A tryptophan on a loop of the target, a histidine phosphatase family protein from Pseudoalteromonas, marked the site studied here. Its broad ring shared that loop with a methionine, close to a group of positively charged side chains. The binder was a 63-residue minibinder. All structures and outcomes below were computed, so they are predictions and not measurements.

Target sequence: MKKTLRLIRHAKSSWQEPMLHDIDRPLKPKGVRRAQALAKQLGTLPDTYVFTSPAKRALDTARILHTQCNMTKPIEIIQALYTFDAHDLLDCLHLLPDECNDVTVVGHNPALTTLVNHLSTVQFDNIVTAGYIELLLTVPHWHKLTMDTVSLQQVIFRPEL

Starting binder sequence: MTRKELRDIFKEYFEKIIGKPFNGDEAFNEFLEKKFKNKKPPDLTKEEVEKLYGEFMEEYFDF

Modelled complex:
């Protein structure tokens, strides 16, 4: 009945080719190492359902976590998660399947920071790249995700390398 | 080139690539201070401007 929501900002991207289409911008090597460090701290997450923005930086972050956390569900690409707007992000979360009780979402700022600040009494200036926010939803429906139905469980911003 | 010319190029790139109104004037001024201090930017090639834009975006706007 309770639901776990794991919100992750994609790892640090590379601006070495600054004129690439935004959706194609890749992770930088430091970003890969930070995503791997996050996975190590999270441990195994065999039962989480994984949804990601189609942006290469988000999808590749999800792939690193999927492999290293031994996730068993296939990664699902959701086009609407490619957004920088918190209202768009919340709309996507409200449409998550109610049978999915543990969900991992890889997305973007400022949507993530703004949304978490609306859902939590703890306020963040910035959710860092490869940052992890864990929320607990205490009702059985994703469309009822609000400040009143969710609580912050864990924050991981800079795991040990 | 002038700081205004460089700022206007960054604004154009930002709005075309990100699709949002440029709101980075404070960040741009900080970036220029780090890169050039009180000096005028040199005459930059297109490739050099693009590289500099990438450095700016990496530091301030990695969406």
């Amino acid at each position: 009945m309770k639901k776990t929501l794991r919100l992750i900002r994609h790892a640090k991207s590379s601006w070495q080719e600054p004129m690439l289409h935004d959706i194609d911008r890749p992770l930088k090597p430091k970003g890969v190492r930070r995503a791997q460090a996050l996975a190590k701290q999270l441990g195994t997450l065999p039962d989480t359902y994984v949804f990601t923005s189609p942006a290469k930086r988000a999808l590749d972050t999800a792939r690193i976590l999927h492999t290293q956390c031994n996730m068993t569900k296939p990664i699902e690409i959701i086009q609407a998660l490619y957004t920088f707007d918190a209202h768009d992000l919340l709309d996507c979360l409200h449409l998550l399947p109610d049978e999915c009780n543990d969900v991992t979402v890889v997305g973007h700022n400022p949507a993530l920071t703004t949304l978490v600040n609306h859902l939590s009494t703890v306020q963040f200036d910035n959710i860092v790249t490869a940052g992890y926010i864990e929320l607990l939803l205490t009702v059985p429906h994703w469309h009822k995700l609000t400040m009143d139905t969710v609580s912050l469980q864990q924050v991981i911003f800079r795991p040990e390398l | 080139m002038t700081r205004k010319e460089l700022r206007d190029i960054f604004k154009e790139y930002f709005e075309k690539i990100i699709g949002k109104p440029f709101n980075g004037d404070e960040a741009f001024n900080e970036f220029l201070e780090k890169k050039f201090k009180n000096k005028k930017p040199p005459d930059l090639t297109k490739e050099e401007v693009e590289k500099l834009y990438g450095e700016f975006m990496e530091e301030y706007f990695d969406f």

At the start, binder Y13 and I17 in helix 1 and E50 in helix 3 lay against target M19. Binder M57 and E58, also in helix 3, rested on target W15. The binder's tail, D62 and F63, reached target R9, H10, K12, R25 and R57. Each design below made changes to the best design so far, and was compared with it.

## Design 1: G54M and F63Q

Binder G54, in helix 3, grazed target W15 and P18. The terminal F63 lay against target F84 and P110, its backbone hydrogen-bonding to H10, R25 and R57. The pair of changes was predicted to be strongly deleterious, and no reliable complex emerged. Methionine may have crowded the target loop, or glutamine may have been a poor substitute for a nonpolar ring.

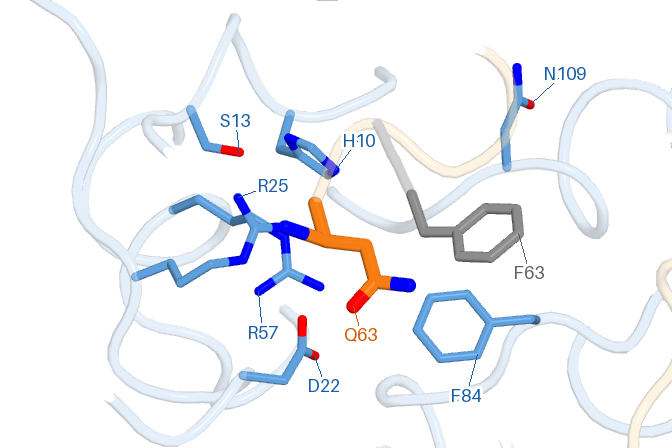
F63Q near target H10, R25, R57 and F84, with the old side chain gray, the new one orange and target residues blue. Here and below, any dashes link polar atoms that lie close in one sampled model; the text goes by what most predictions agree on, which may be fewer bonds.

## Design 2: K16Y, I17V and K34R

Binder K16 (helix 1) and K34 (helix 2) had no lasting contact with the target, while I17 touched target M19. This design outperformed the start in silico, and all three changes were carried forward.

Y16 now lay against target M19 and H21, with a hydrogen bond to H21 involving backbone. V17 kept M19 and added target D22, including a backbone-to-backbone hydrogen bond. R34 stayed unengaged. Elsewhere, binder F61 settled on target W15, and D62 lost its salt bridges. An aromatic ring beside a smaller branched residue plausibly let helix 1 sit closer, though no change was isolated.

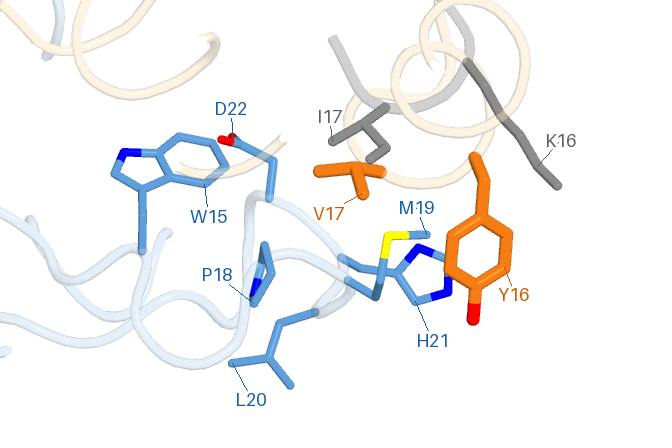
K16Y and I17V beside target M19, H21 and D22.

## Design 3: I18R and M57F

Binder I18, in helix 1, rested on target D22, and M57 on target W15. The predicted effect was strongly negative, leaving the binder's placement uncertain. Arginine might seem a natural partner for aspartate, and phenylalanine for tryptophan, but either could have been too bulky here.

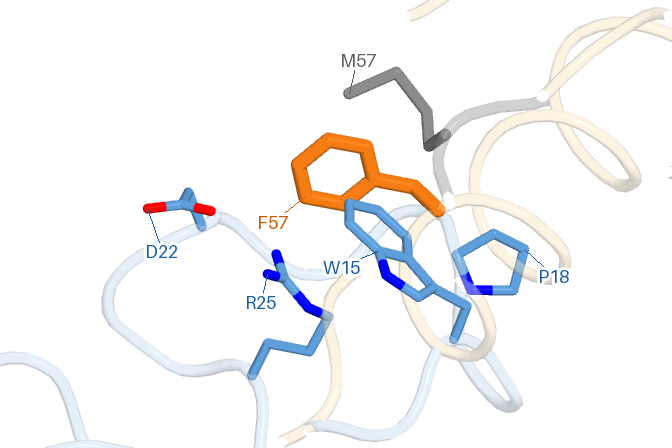
M57F, overlaid on the earlier pose, near target W15, P18 and R25.

## Design 4: K35E and Y53F

Binder K35, in helix 2, made no steady contact, and Y53, in helix 3, touched target P18 and M19. The design was predicted to bind more tightly and became the best design so far.

F53 touched only M19, E35 remained free, and binder D62 regained its salt bridge to target R25. Losing a hydroxyl may have suited the nonpolar methionine, or the charge reversal may have favored the basic site from a distance.

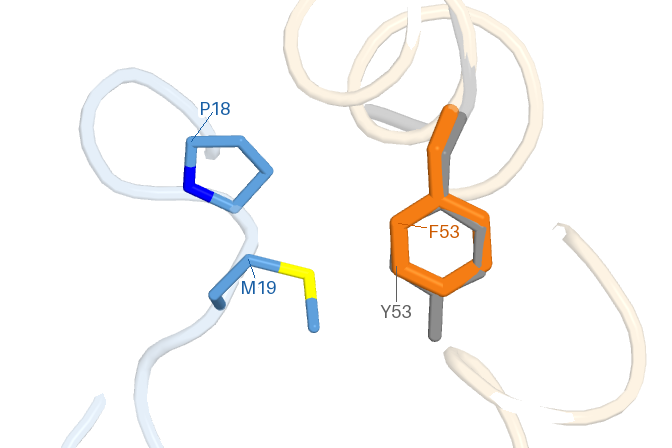
Y53F beside target P18 and M19.

## Design 5: E50Y and F63E

Binder E50 lay against target M19. F63 now touched target N126 and made a backbone hydrogen bond to R9. Predicted binding was far worse, with no dependable docking. An acid near arginines looks attractive, but it cost the tail a ring, and tyrosine added bulk beside M19. Either could have been responsible.

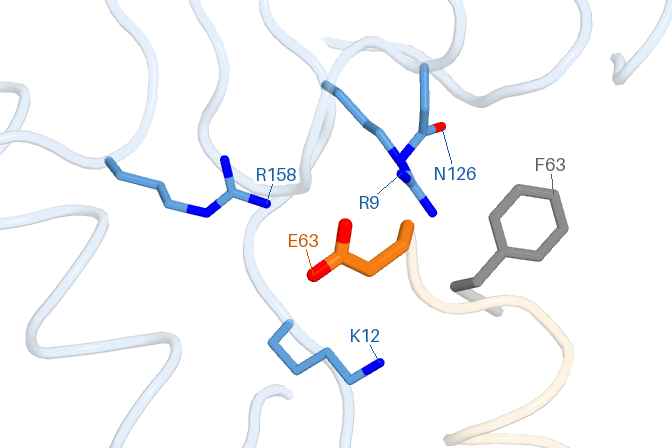
F63E, overlaid on the earlier pose, near target R9, K12 and N126.

## Design 6: K20V, K51R and D62S

Binder K20, in a loop, brushed target F84, and K51, in helix 3, brushed target P18. D62 formed salt bridges with target R9 and R25 and hydrogen bonds with K12, S13 and W15. The design underperformed in silico.

None of the new residues held a contact, and binder E58 stopped packing against target K12. The lost aspartate was the likeliest cause, since serine cannot offset the arginines' charge, but it was not changed alone.

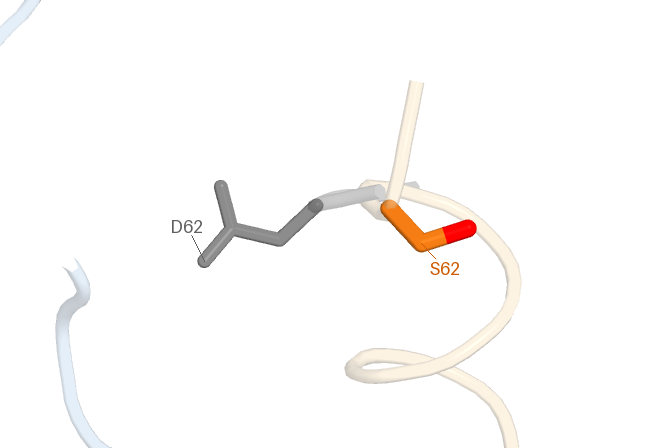
D62S, with the old binder overlaid on the new pose and no target residue near enough to draw.

## Design 7: V17W, G54I and F63T

Binder V17 sat against target M19 and D22, G54 skimmed W15 and P18, and F63 met R9 and N126. These changes were predicted to be highly deleterious, and the complex could not be modelled with confidence. Two small residues facing the target had grown while the terminal ring was removed, so blame could not be assigned.

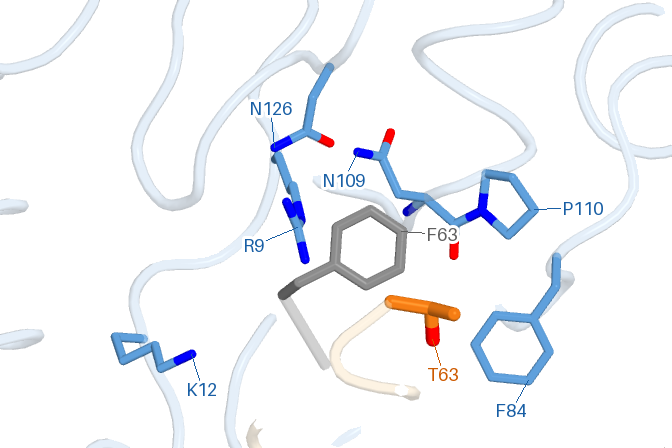
F63T, overlaid on the earlier pose, near target R9, F84 and N126.

## Design 8: V17Y and D62Y

Binder V17 shared a backbone hydrogen bond with target D22, and D62 paired with target R9 and R25. The design was predicted to bind much more weakly, without a settled position. Tyrosine may have been too large at 17, and at 62 it removed the charge that complemented the arginines.

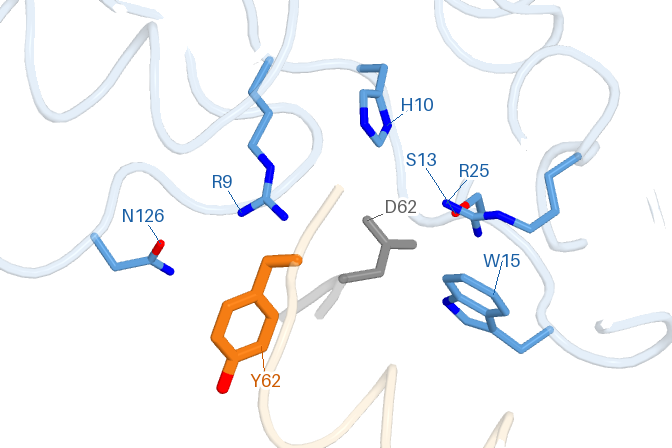
D62Y among target R9, S13, W15 and R25.

## Design 9: Y16Q and V17R

Binder Y16 and V17 together covered target M19, H21 and D22. Replacing both had a large negative predicted effect, and no trustworthy arrangement was found. Flexible polar side chains probably made a poorer surface for the methionine, even with D22 available to the arginine.

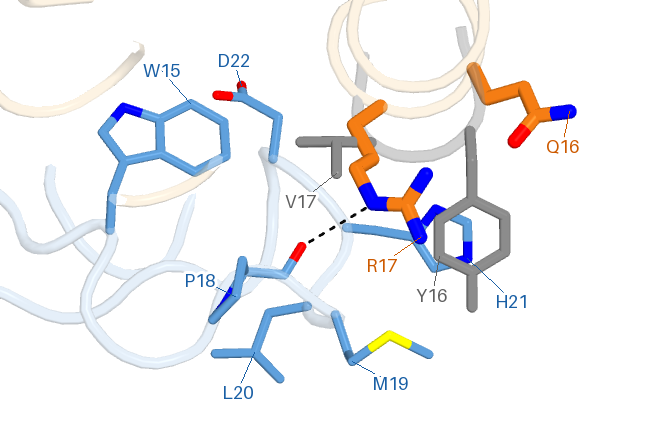
Y16Q and V17R beside target M19, H21 and D22.

## Design 10: V17M and F63Y

Binder V17 touched target M19 and D22, and F63 touched target R9 and N126. The design underperformed badly in silico, and its binding mode was unresolved. Both changes kept much of the original chemistry, which suggested that shape mattered at one or both positions.

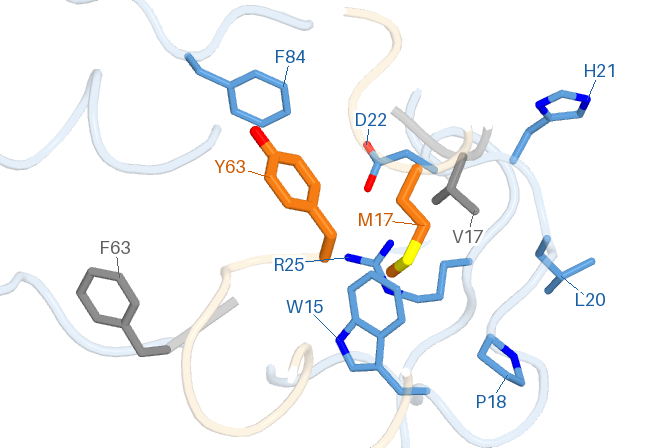
V17M and F63Y, overlaid on the earlier pose, near target W15, D22 and F84.

## Design 11: V17H

Only binder V17, the neighbor of target M19 and D22, was changed. Histidine was predicted to bind far worse and gave no credible complex. This isolated position 17, where a larger, polar ring probably obstructed the close approach of the two backbones.

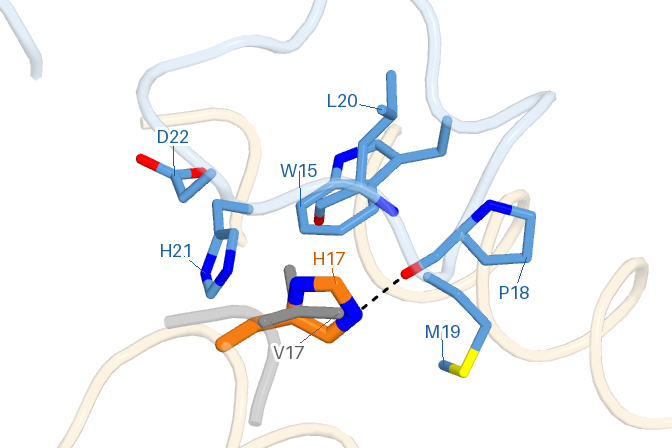
V17H beside target M19, L20 and D22.

## Design 12: E50W

Binder E50 lay along target M19. Tryptophan in its place was predicted to be strongly deleterious. W50 still touched M19, but binder F53 no longer did, and D62 lost hydrogen bonds to target K12 and S13 while the tail gained contacts with R9 and F84. The large ring seemed to displace an existing partner of the methionine.

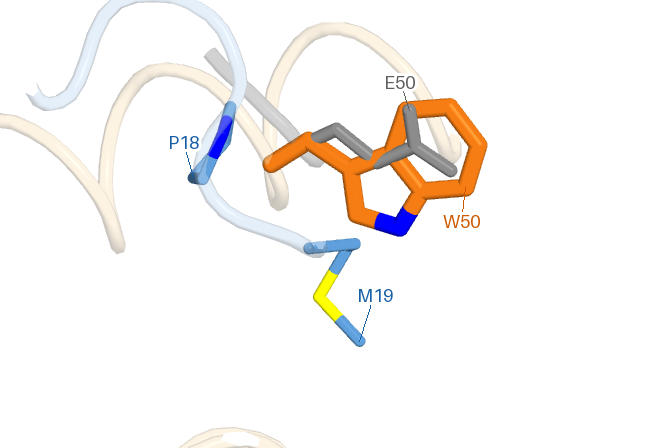
E50W beside target P18 and M19.

## Design 13: E50S and E58I

Binder E50 touched target M19, while E58 lay against target K12 and W15 and formed a salt bridge with K28. The predicted effect was sharply negative, and the binder found no clear seat. Isoleucine cannot pair with lysine, a plausible cause, although serine's part was not separated.

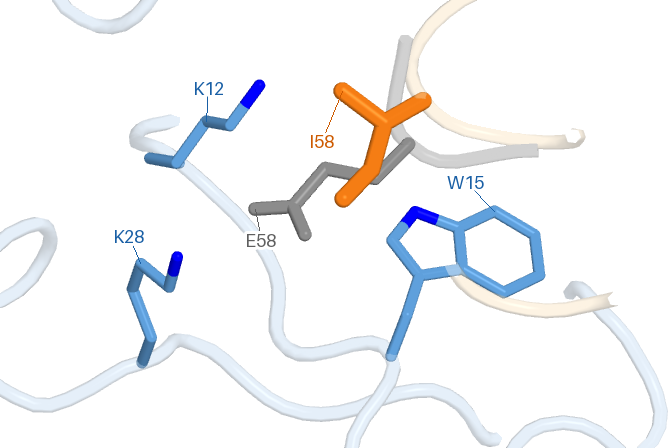
E58I, overlaid on the earlier pose, near target K12, W15 and K28.

## Design 14: V17L

Binder V17, in contact with target M19 and D22, gained one carbon. The design was predicted to bind much more weakly.

L17 kept M19 but lost D22 and the backbone hydrogen bond. Binder Y16 came away from target M19 and H21, and F53 from M19, despite new tail contacts. Leucine branches farther from the backbone than valine or the original isoleucine, and may have pushed helix 1 off the loop.

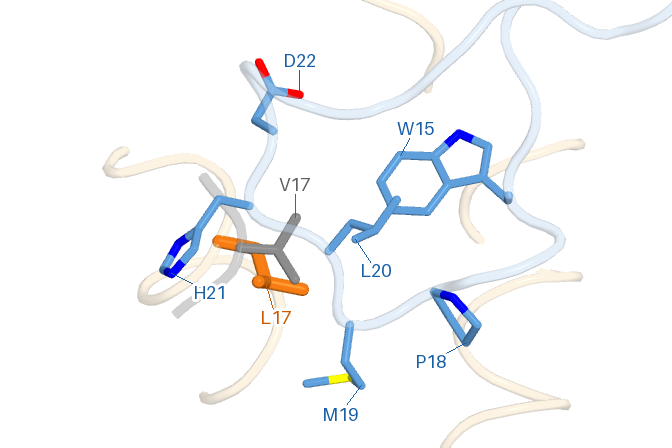
V17L beside target M19, H21 and D22.

## Design 15: Y16K and G54M

Binder Y16 covered target M19 and H21, and G54 lightly met target W15 and P18. In silico this design greatly underperformed, with no convincing placement. The starting design had docked with lysine at 16, so crowding by M54 was a reasonable suspect, alongside the lost ring.

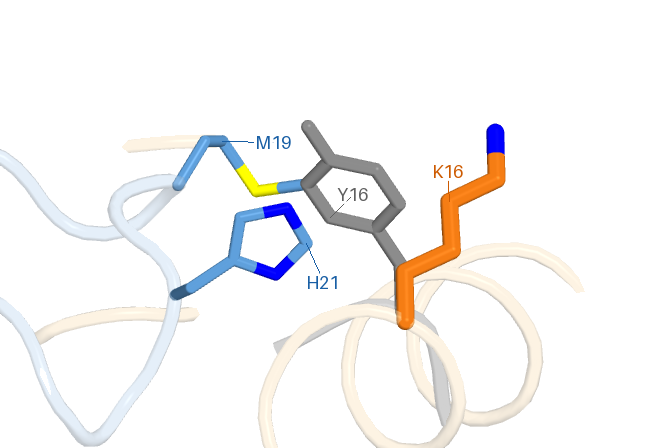
Y16K, overlaid on the earlier pose, near target M19 and H21.

## Design 16: E50P

Binder E50, against target M19, became proline. The change was predicted to be neutral and was not kept. P50 only grazed target P18 and M19. The tail traded hydrogen bonds to target K12, S13 and W15 for others to R9, H10 and R57. Position 50 apparently needed no charge, and tolerated a compact residue better than a bulky one.

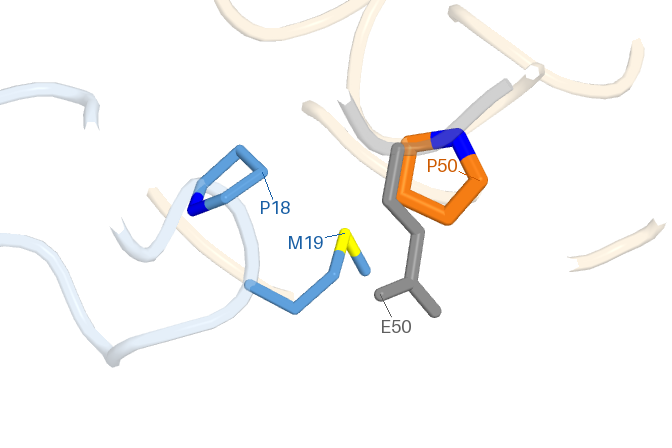
E50P beside target P18 and M19.

## Design 17: Y16K and V17R

Binder Y16 and V17 held target M19, H21 and D22. The design was predicted to bind far worse, and its docking was unreliable. As in design 9, long polar residues probably could not reproduce the close fit of ring and valine.

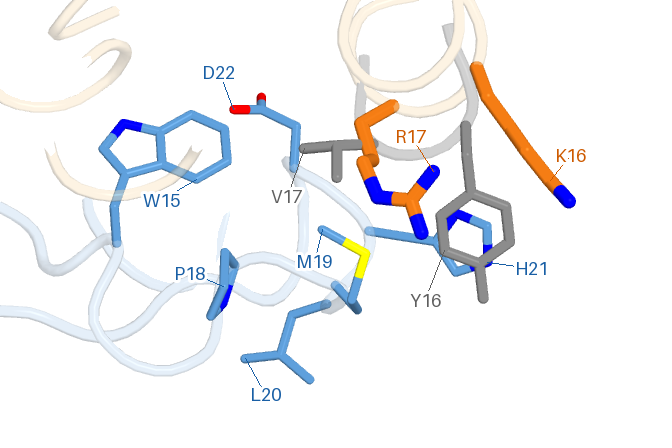
Y16K and V17R beside target M19, H21 and D22.

## Design 18: F61Y

Binder F61, in the tail, rested on target W15. Adding a hydroxyl was predicted to be beneficial, and the change was kept.

Y61 stayed on W15. Binder D62 gained a salt bridge to target K12 and a backbone hydrogen bond to R9, while losing hydrogen bonds to K12 and S13. F63 gained a backbone hydrogen bond to target H10, and E58 lost its packing on K12. The hydroxyl had no evident partner, so the contacts did not fully explain the gain.

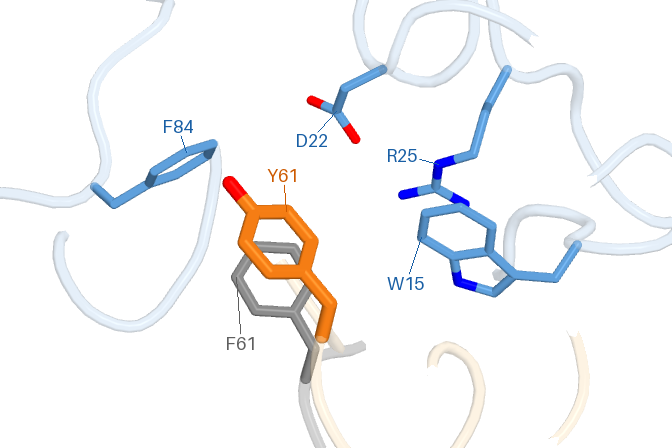
F61Y near target W15, D22, R25 and F84.

## What this target wants from a binder

Design 18 was the best overall, predicted to bind far better than the start, with a confidently modelled interface. It carried K16Y, I17V, K34R, K35E, Y53F and F61Y.

Final binder sequence: MTRKELRDIFKEYFEYVIGKPFNGDEAFNEFLEREFKNKKPPDLTKEEVEKLFGEFMEEYYDF

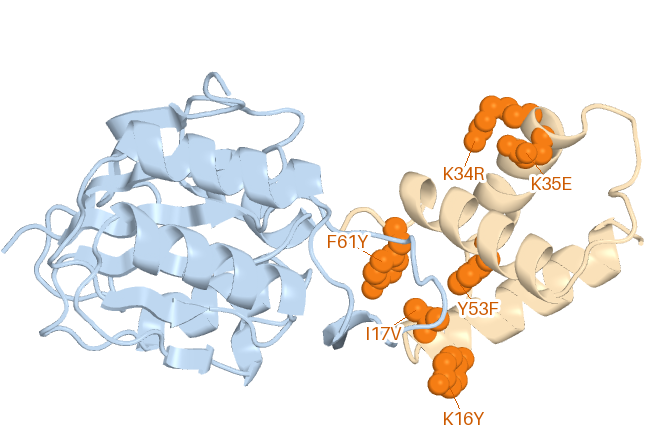
The final complex, with the target pale blue, the binder pale orange and the changed side chains as orange spheres.

The predictions favored enclosing target M19 with aromatic binder residues at 13, 16 and 53, plus valine at 17, whose backbone bonded to target D22. Over target W15 they favored methionine at 57 and tyrosine at 61. The best design kept acids at 58 and 62, facing target R9, K12 and K28, and phenylalanine at 63, against target F84 and P110.

The clearest things to avoid were leucine or histidine at 17 and tryptophan at 50, each strongly deleterious alone in silico. Designs that enlarged G54, removed the acid at 58 or 62, or replaced F63 also fared worse, though always alongside other changes. Overall, the predictions favored a close fit to the target loop, with little added bulk at 17, 50 and 54, and negative charge facing the basic residues.